A minibinder for NADH:ubiquinone oxidoreductase subunit F

Our target was a protein from Erysipelotrichaceae annotated as NADH:ubiquinone oxidoreductase subunit F (NADH-binding), or possibly one domain of it. The site lay mostly on beta strands, with an exposed backbone edge beside a patch of hydrophobic and charged side chains.

Target sequence: MMYKYYIDVVTLVGKEGQLQPLFVRWQEKTYKIDQVLAKQEKFSPAGGCGVCYKCRFGSQIRNLYWEKDRWFLESEVKVSDI

Starting binder: NIKNLDDDEYLLFYLIGEDGNYIGMILIKKGKEEIKFFKKYKGELSKEEKKEAKKRVKKFLKEAIELENQ

Predicted starting complex, target first:
Amino acid sequence: MMYKYYIDVVTLVGKEGQLQPLFVRWQEKTYKIDQVLAKQEKFSPAGGCGVCYKCRFGSQIRNLYWEKDRWFLESEVKVSDI
Amino acid sequence: NIKNLDDDEYLLFYLIGEDGNYIGMILIKKGKEEIKFFKKYKGELSKEEKKEAKKRVKKFLKEAIELENQ
Repeated sequence: MMYKYYIDVVTLVGKEGQLQPLFVRWQEKTYKIDQVLAKQEKFSPAGGCGVCYKCRFGSQIRNLYWEKDRWFLESEVKVSDI
Repeated sequence: NIKNLDDDEYLLFYLIGEDGNYIGMILIKKGKEEIKFFKKYKGELSKEEKKEAKKRVKKFLKEAIELENQ
């Protein structure tokens, strides 16, 4: 089951307005995006639609969506059960 | 990278509030910080909320710089 979490993101904006997400902050911890593997508009199985950035964080790969004016992260882990 | 922006690049910090709505974005250009806030879904950010958002950005930026130096 996939869960949707709106999170804080540091984004680089280039001279032509192109977005490049660089860091995310989730659950009081900051993670570097080591690589964006793919970028495409799609629907999230966790709900919502946007530009999906497939991001590598070390050995982990997670989808980070740009949804109009916010970023959300897809996760297989439900945070509220901690 | 985040410490060495080109003149025509900038950073945006997208921040999420407690209700899941974004509370603003803070812009950083080479050599200066320019802070912009968008309204909450209902009303405007208070002076205290703006102060807290700035603290969140400073902490986020500090940790991002530390990670980039690894």

All structures and outcomes here were computed rather than measured, so every effect on binding is a prediction.

At the start, the binder's first strand paired with target V9, T11 and V13 through backbone hydrogen bonds, while its helix covered target V10, F23, R25 and T30. Each variant was built on, and compared with, the best design so far, which we'll call the template.

1. We begin with E9N+L15N+K59E. Binder E9 had rested on target L12, L15 on target D8, and K59 against the like-charged target R25. Predicted affinity decreased. N9 kept its contact, but N15 and E59 only grazed their partners. Reversing the charge produced no salt bridge, and lost packing may have outweighed any relief from repulsion.

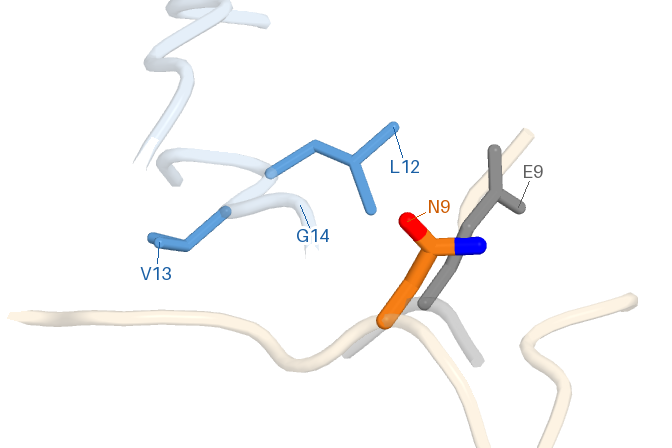
E9N beside target L12, V13 and G14, with the old side chain gray, the new one orange and target residues blue. In every panel, a dashed line is a polar contact in that particular model; some don't hold up in repeat predictions, and the text doesn't count them.

2. In K3E+Y10P+K54E, only binder Y10 had held a steady contact, packing and pairing its backbone with target V13. The variant was predicted to bind far worse. None of the new residues engaged the target, and the binder shifted. Proline lacks an amide hydrogen, so disrupted strand pairing was a likely cause, though it wasn't tested alone.

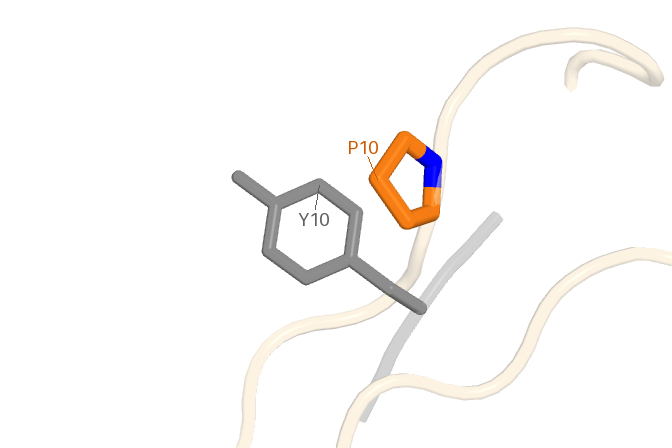
Y10P, with the template laid onto the variant's pose.

3. F60N+E63D+A64L altered the helix. Binder F60 had covered a broad target patch including V10, F23 and R25; E63 had met target R25 and T30, and A64 target F23. This combination scored far below the template. D63 preserved its contacts and L64 added target V10, but N60 reached only target R25. Replacing a central hydrophobic group with a polar one probably contributed.

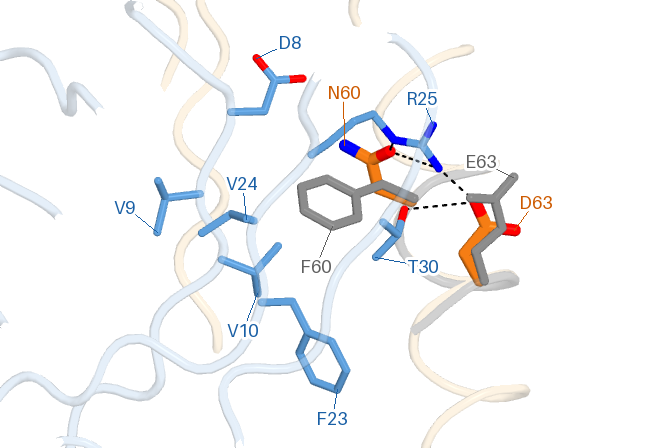
F60N+E63D with target D8, V9, V10, F23, V24, R25 and T30.

4. R56E reversed the charge of a helix residue that had formed a salt bridge with target D8. The change was predicted to be deleterious. E56 paired with target R25 instead, and binder E63 lost its own bridge there. The glutamates apparently competed for one arginine, while target D8 lost a partner.

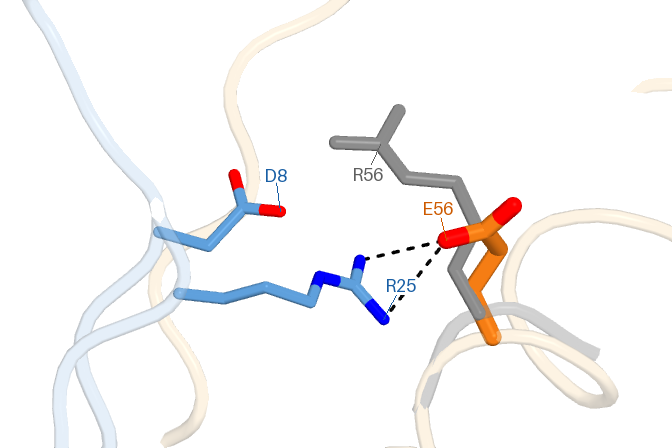
R56E with target D8 and R25.

5. Next came D8M+L12P+Y22K. Binder D8 had touched target K15, binder L12 had paired with target T11 and leaned on target V13, and Y22 had no steady partner. This was expected to be a much weaker binder. It could not be placed reliably, so its contacts were unknown. A proline in the middle of the pairing strand was the natural suspect.

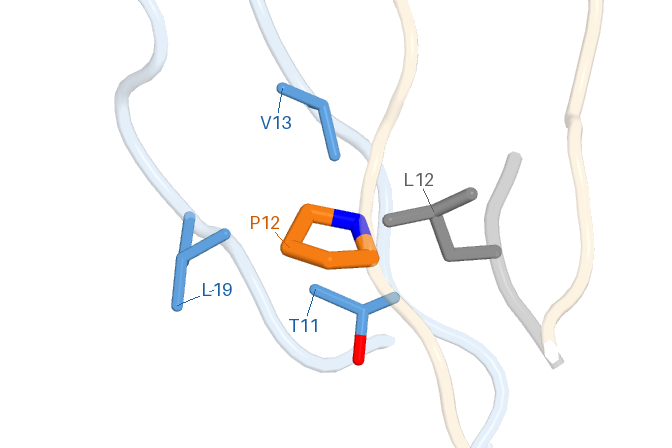
L12P laid onto the template's pose, with target T11, V13 and L19.

6. Y22H changed only that unengaged loop tyrosine, and was predicted to be roughly neutral. The histidine packed and hydrogen bonded with target D69 and R70. Meanwhile, binder Y14 gained target D69 but lost target V9, T11 and W71, so gains and losses may have cancelled.

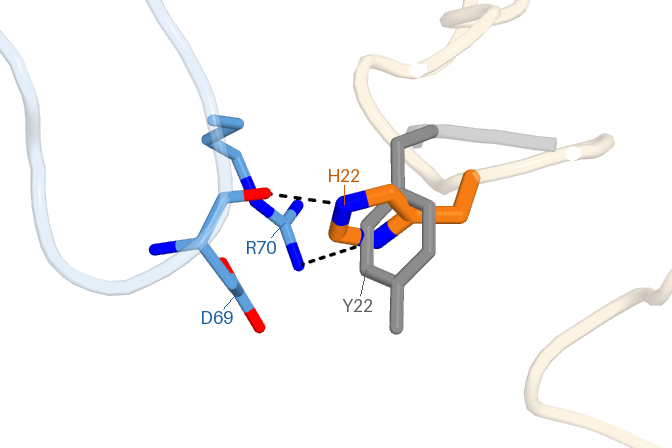
Y22H with target D69 and R70.

7. L11F enlarged a strand residue that had sat against target V10 and L12. Predicted affinity decreased. The ring kept both partners and reached target L22, but binder Y14 lost its backbone bond to target V9, and binder L15 its packing with target D8. Perhaps the bulk disturbed how the strand lay.

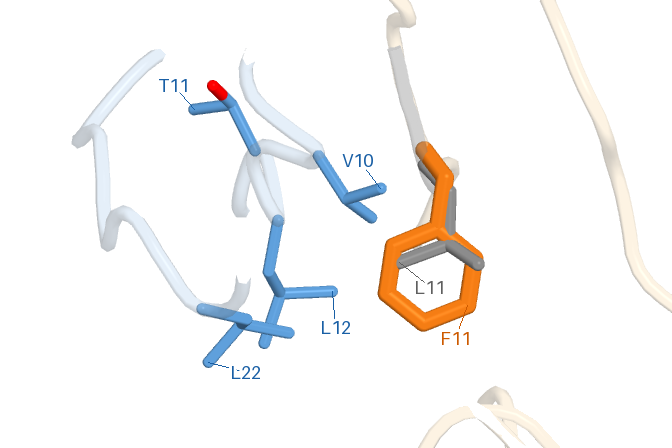
L11F with target V10, T11, L12 and L22.

8. L15K put a positive charge where a strand leucine had touched target D8. The variant was predicted to bind worse. Lysine merely brushed the aspartate, forming no salt bridge, and neighboring binder residues Y14 and I16 lost contacts. Leucine may have helped to seat this end of the strand.

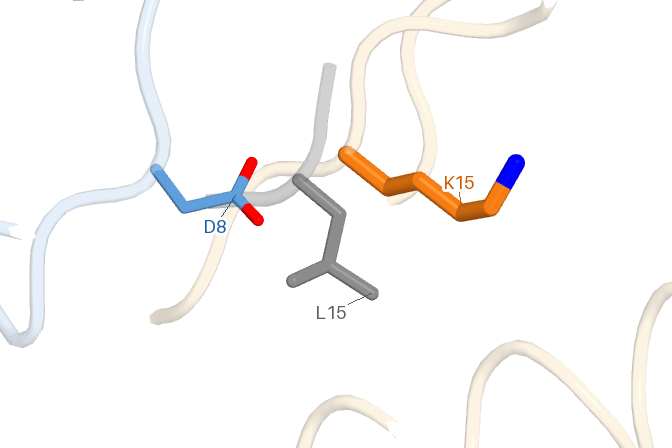
L15K with target D8.

9. F13S+G20V+E68R spanned strand, loop and helix. Binder F13 had touched target V10, G20 had hydrogen bonded through its backbone to target R70, and E68 had met target F23. Predicted affinity decreased sharply. The strand slipped register, pairing S13 with target V9 and binder L11 with target T11. V20 had no steady partner, and R68 hardly reached target F23. Losing a hydrophobic anchor could explain the slip, as could losing glycine's flexibility.

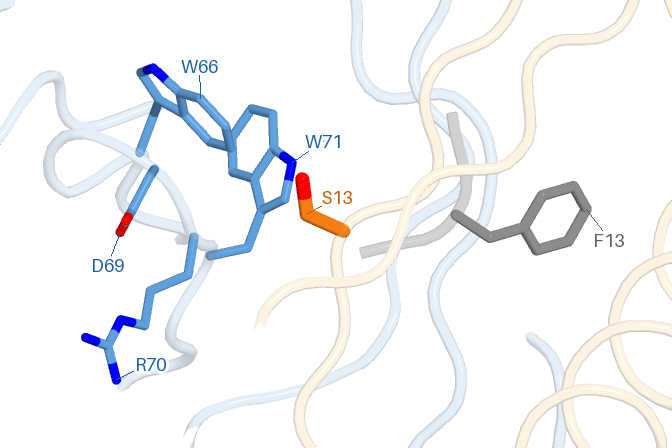
F13S with target W66, D69, R70 and W71, the template laid onto the variant's pose.

10. E33I lay in the binder's third strand, where the glutamate had no lasting target contact. It scored below the template. Isoleucine made no steady contact either. Binder Y14 lost some of its partners, but the contacts offered no direct explanation.

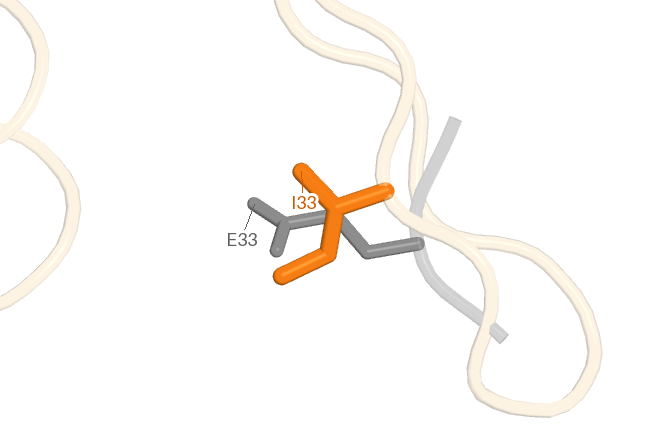
E33I, with no target residue near enough to draw.

11. Y22V returned to the loop tyrosine that had lacked a steady partner. Predicted affinity increased, and this variant became the template. Valine packed against target R70, binder F13 gained target D8, and binder L67 gained target K32. Binder Y14 gave up the same contacts as with histidine, which had also reached target R70, so a compact nonpolar side chain may simply have suited this loop better.

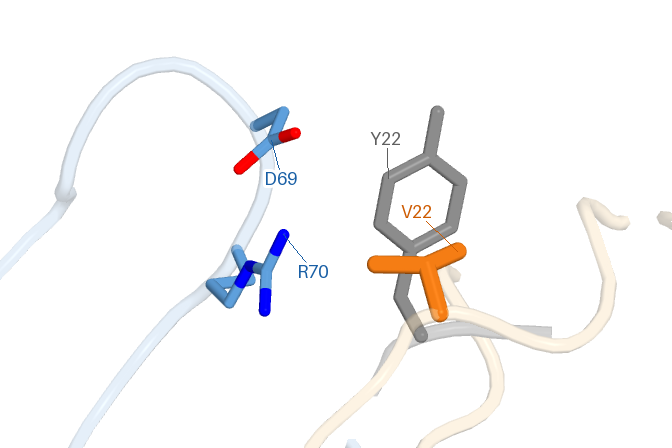
Y22V with target D69 and R70.

12. With V22 carried forward, we come to L12K+E63S+E68W. Binder L12 had paired with target T11 and touched target V13, E63 had bonded to target R25 and T30, and E68 had by now only grazed target F23. The result was expected to be a weaker binder. K12 retained just the backbone bond, and S63 just the packing with target T30. W68 spread over target L22 and F23, but apparently could not repay those losses.

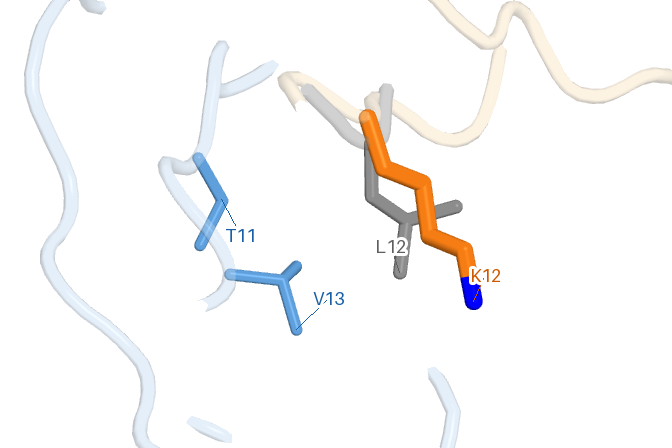
L12K with target T11 and V13.

13. R56Y+F60E+E68N replaced the binder's salt bridge partner for target D8, its broadly packed ring, and its light contact with target F23. The set was predicted to be strongly deleterious, and no trustworthy binding arrangement emerged. A charge facing the hydrophobic patch was plausibly costly, although removing the arginine could also have mattered.

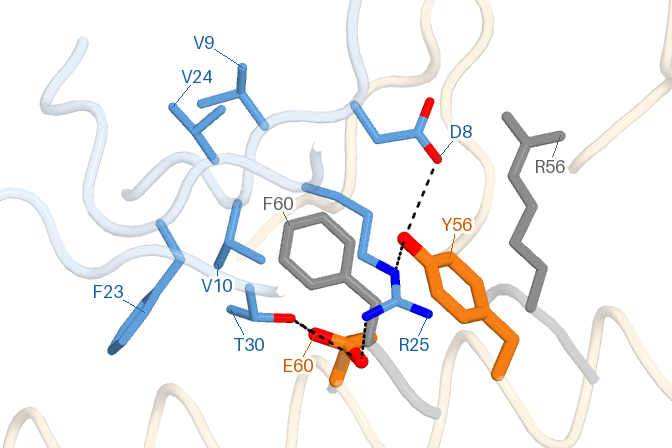
R56Y+F60E with target D8, V9, V10, F23, V24, R25 and T30.

14. F60L, on its own, shrank the side chain that had spanned target D8 to V10, F23 to R25, and T30. It was predicted to bind far worse. Leucine reached only target V10, R25 and T30, and binder I16 lost its backbone hydrogen bond to target D8. In these surroundings, leucine seemed to fill the space poorly.

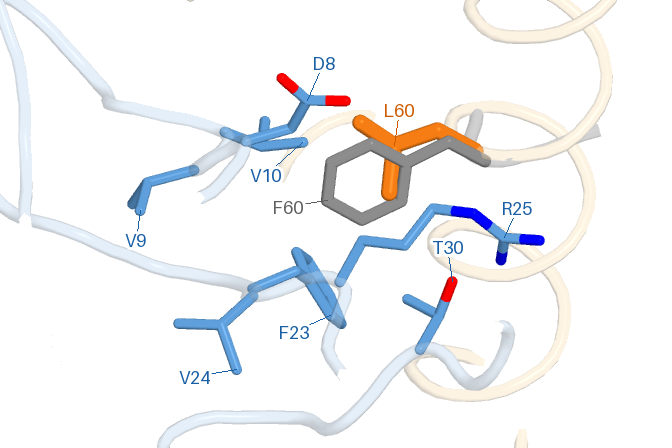
F60L with target D8, V9, V10, F23, V24, R25 and T30.

15. F13I+L27I+F60L combined the same change to that broadly packed ring with two in the strands. Binder F13 had touched target D8 and V10, while L27 had no steady target contact. This variant was predicted to bind better and became the template. I13 touched target V10, L60 touched target V10 and T30, and I27 stayed off the interface. Binder I16 kept its hydrogen bond this time, though E63 lost its bridge to target R25. Since F60L alone had been so costly, one or both isoleucines probably changed how the helix and sheet fitted together around it.

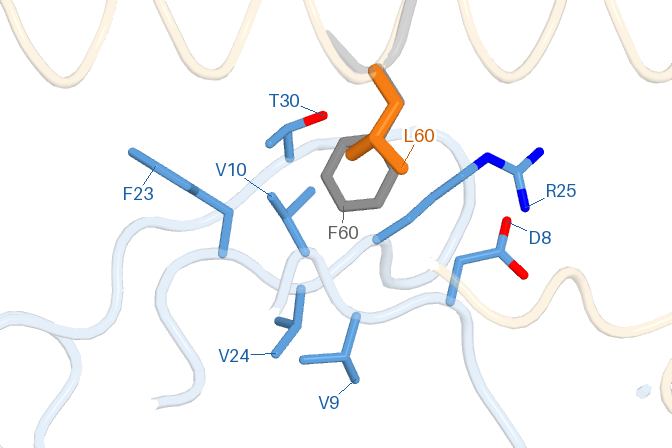
F60L within F13I+L27I+F60L, with target D8, V9, V10, F23, V24, R25 and T30.

16. On that template, L15Y replaced a strand leucine that only skimmed target D8. Predicted affinity decreased greatly. Tyrosine made equally slight contact, binder L67 lost target K32, and binder E63 regained its bridge to target R25. These shifts hardly explained so large an effect; as with lysine and asparagine here, the binder's own packing may have suffered.

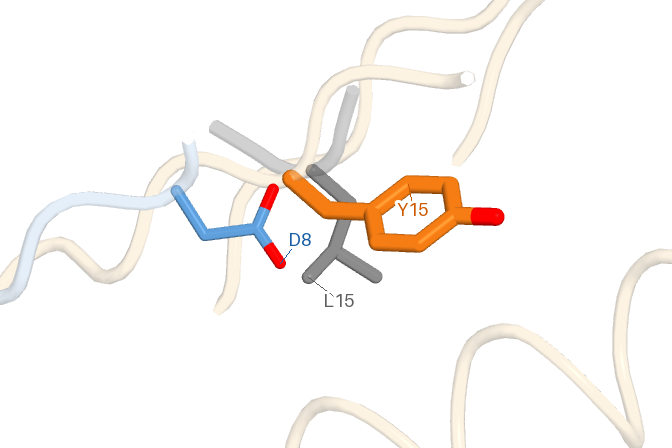
L15Y with target D8.

The best design overall was variant 15, carrying F13I+Y22V+L27I+F60L. It was predicted to bind far better than the start, with a confidently modelled interface.

Final binder: NIKNLDDDEYLLIYLIGEDGNVIGMIIIKKGKEEIKFFKKYKGELSKEEKKEAKKRVKKLLKEAIELENQ

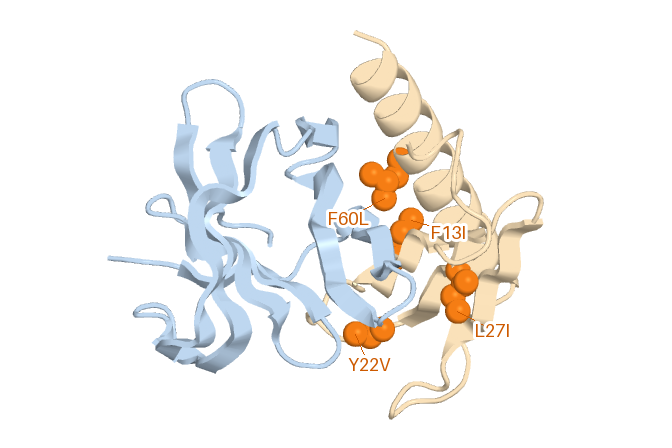
The final complex, with the target pale blue, the binder pale orange and side chains that differ from the start as orange spheres.

So what did this target want? The predictions favored a binder strand whose backbone at positions 10 and 12 paired with target V13 and T11, with leucine at 11 and a hydrophobic residue at 13 against target V10. They preferred leucine at binder position 15, despite its slight contact, and valine at 22 beside target R70. In the binder's helix, they favored arginine at 56 for target D8 and a hydrophobic residue at 60 matched to its surroundings: phenylalanine originally, or leucine when accompanied by I13 and I27. Binder E63, A64 and L67 completed the cover over target F23 and T30.

The predictions argued against proline in the pairing strand, aromatic bulk at binder positions 11 or 15, a negative charge at 56, and polar residues at 13 or 60, although the prolines and those polar residues were only tried alongside other changes.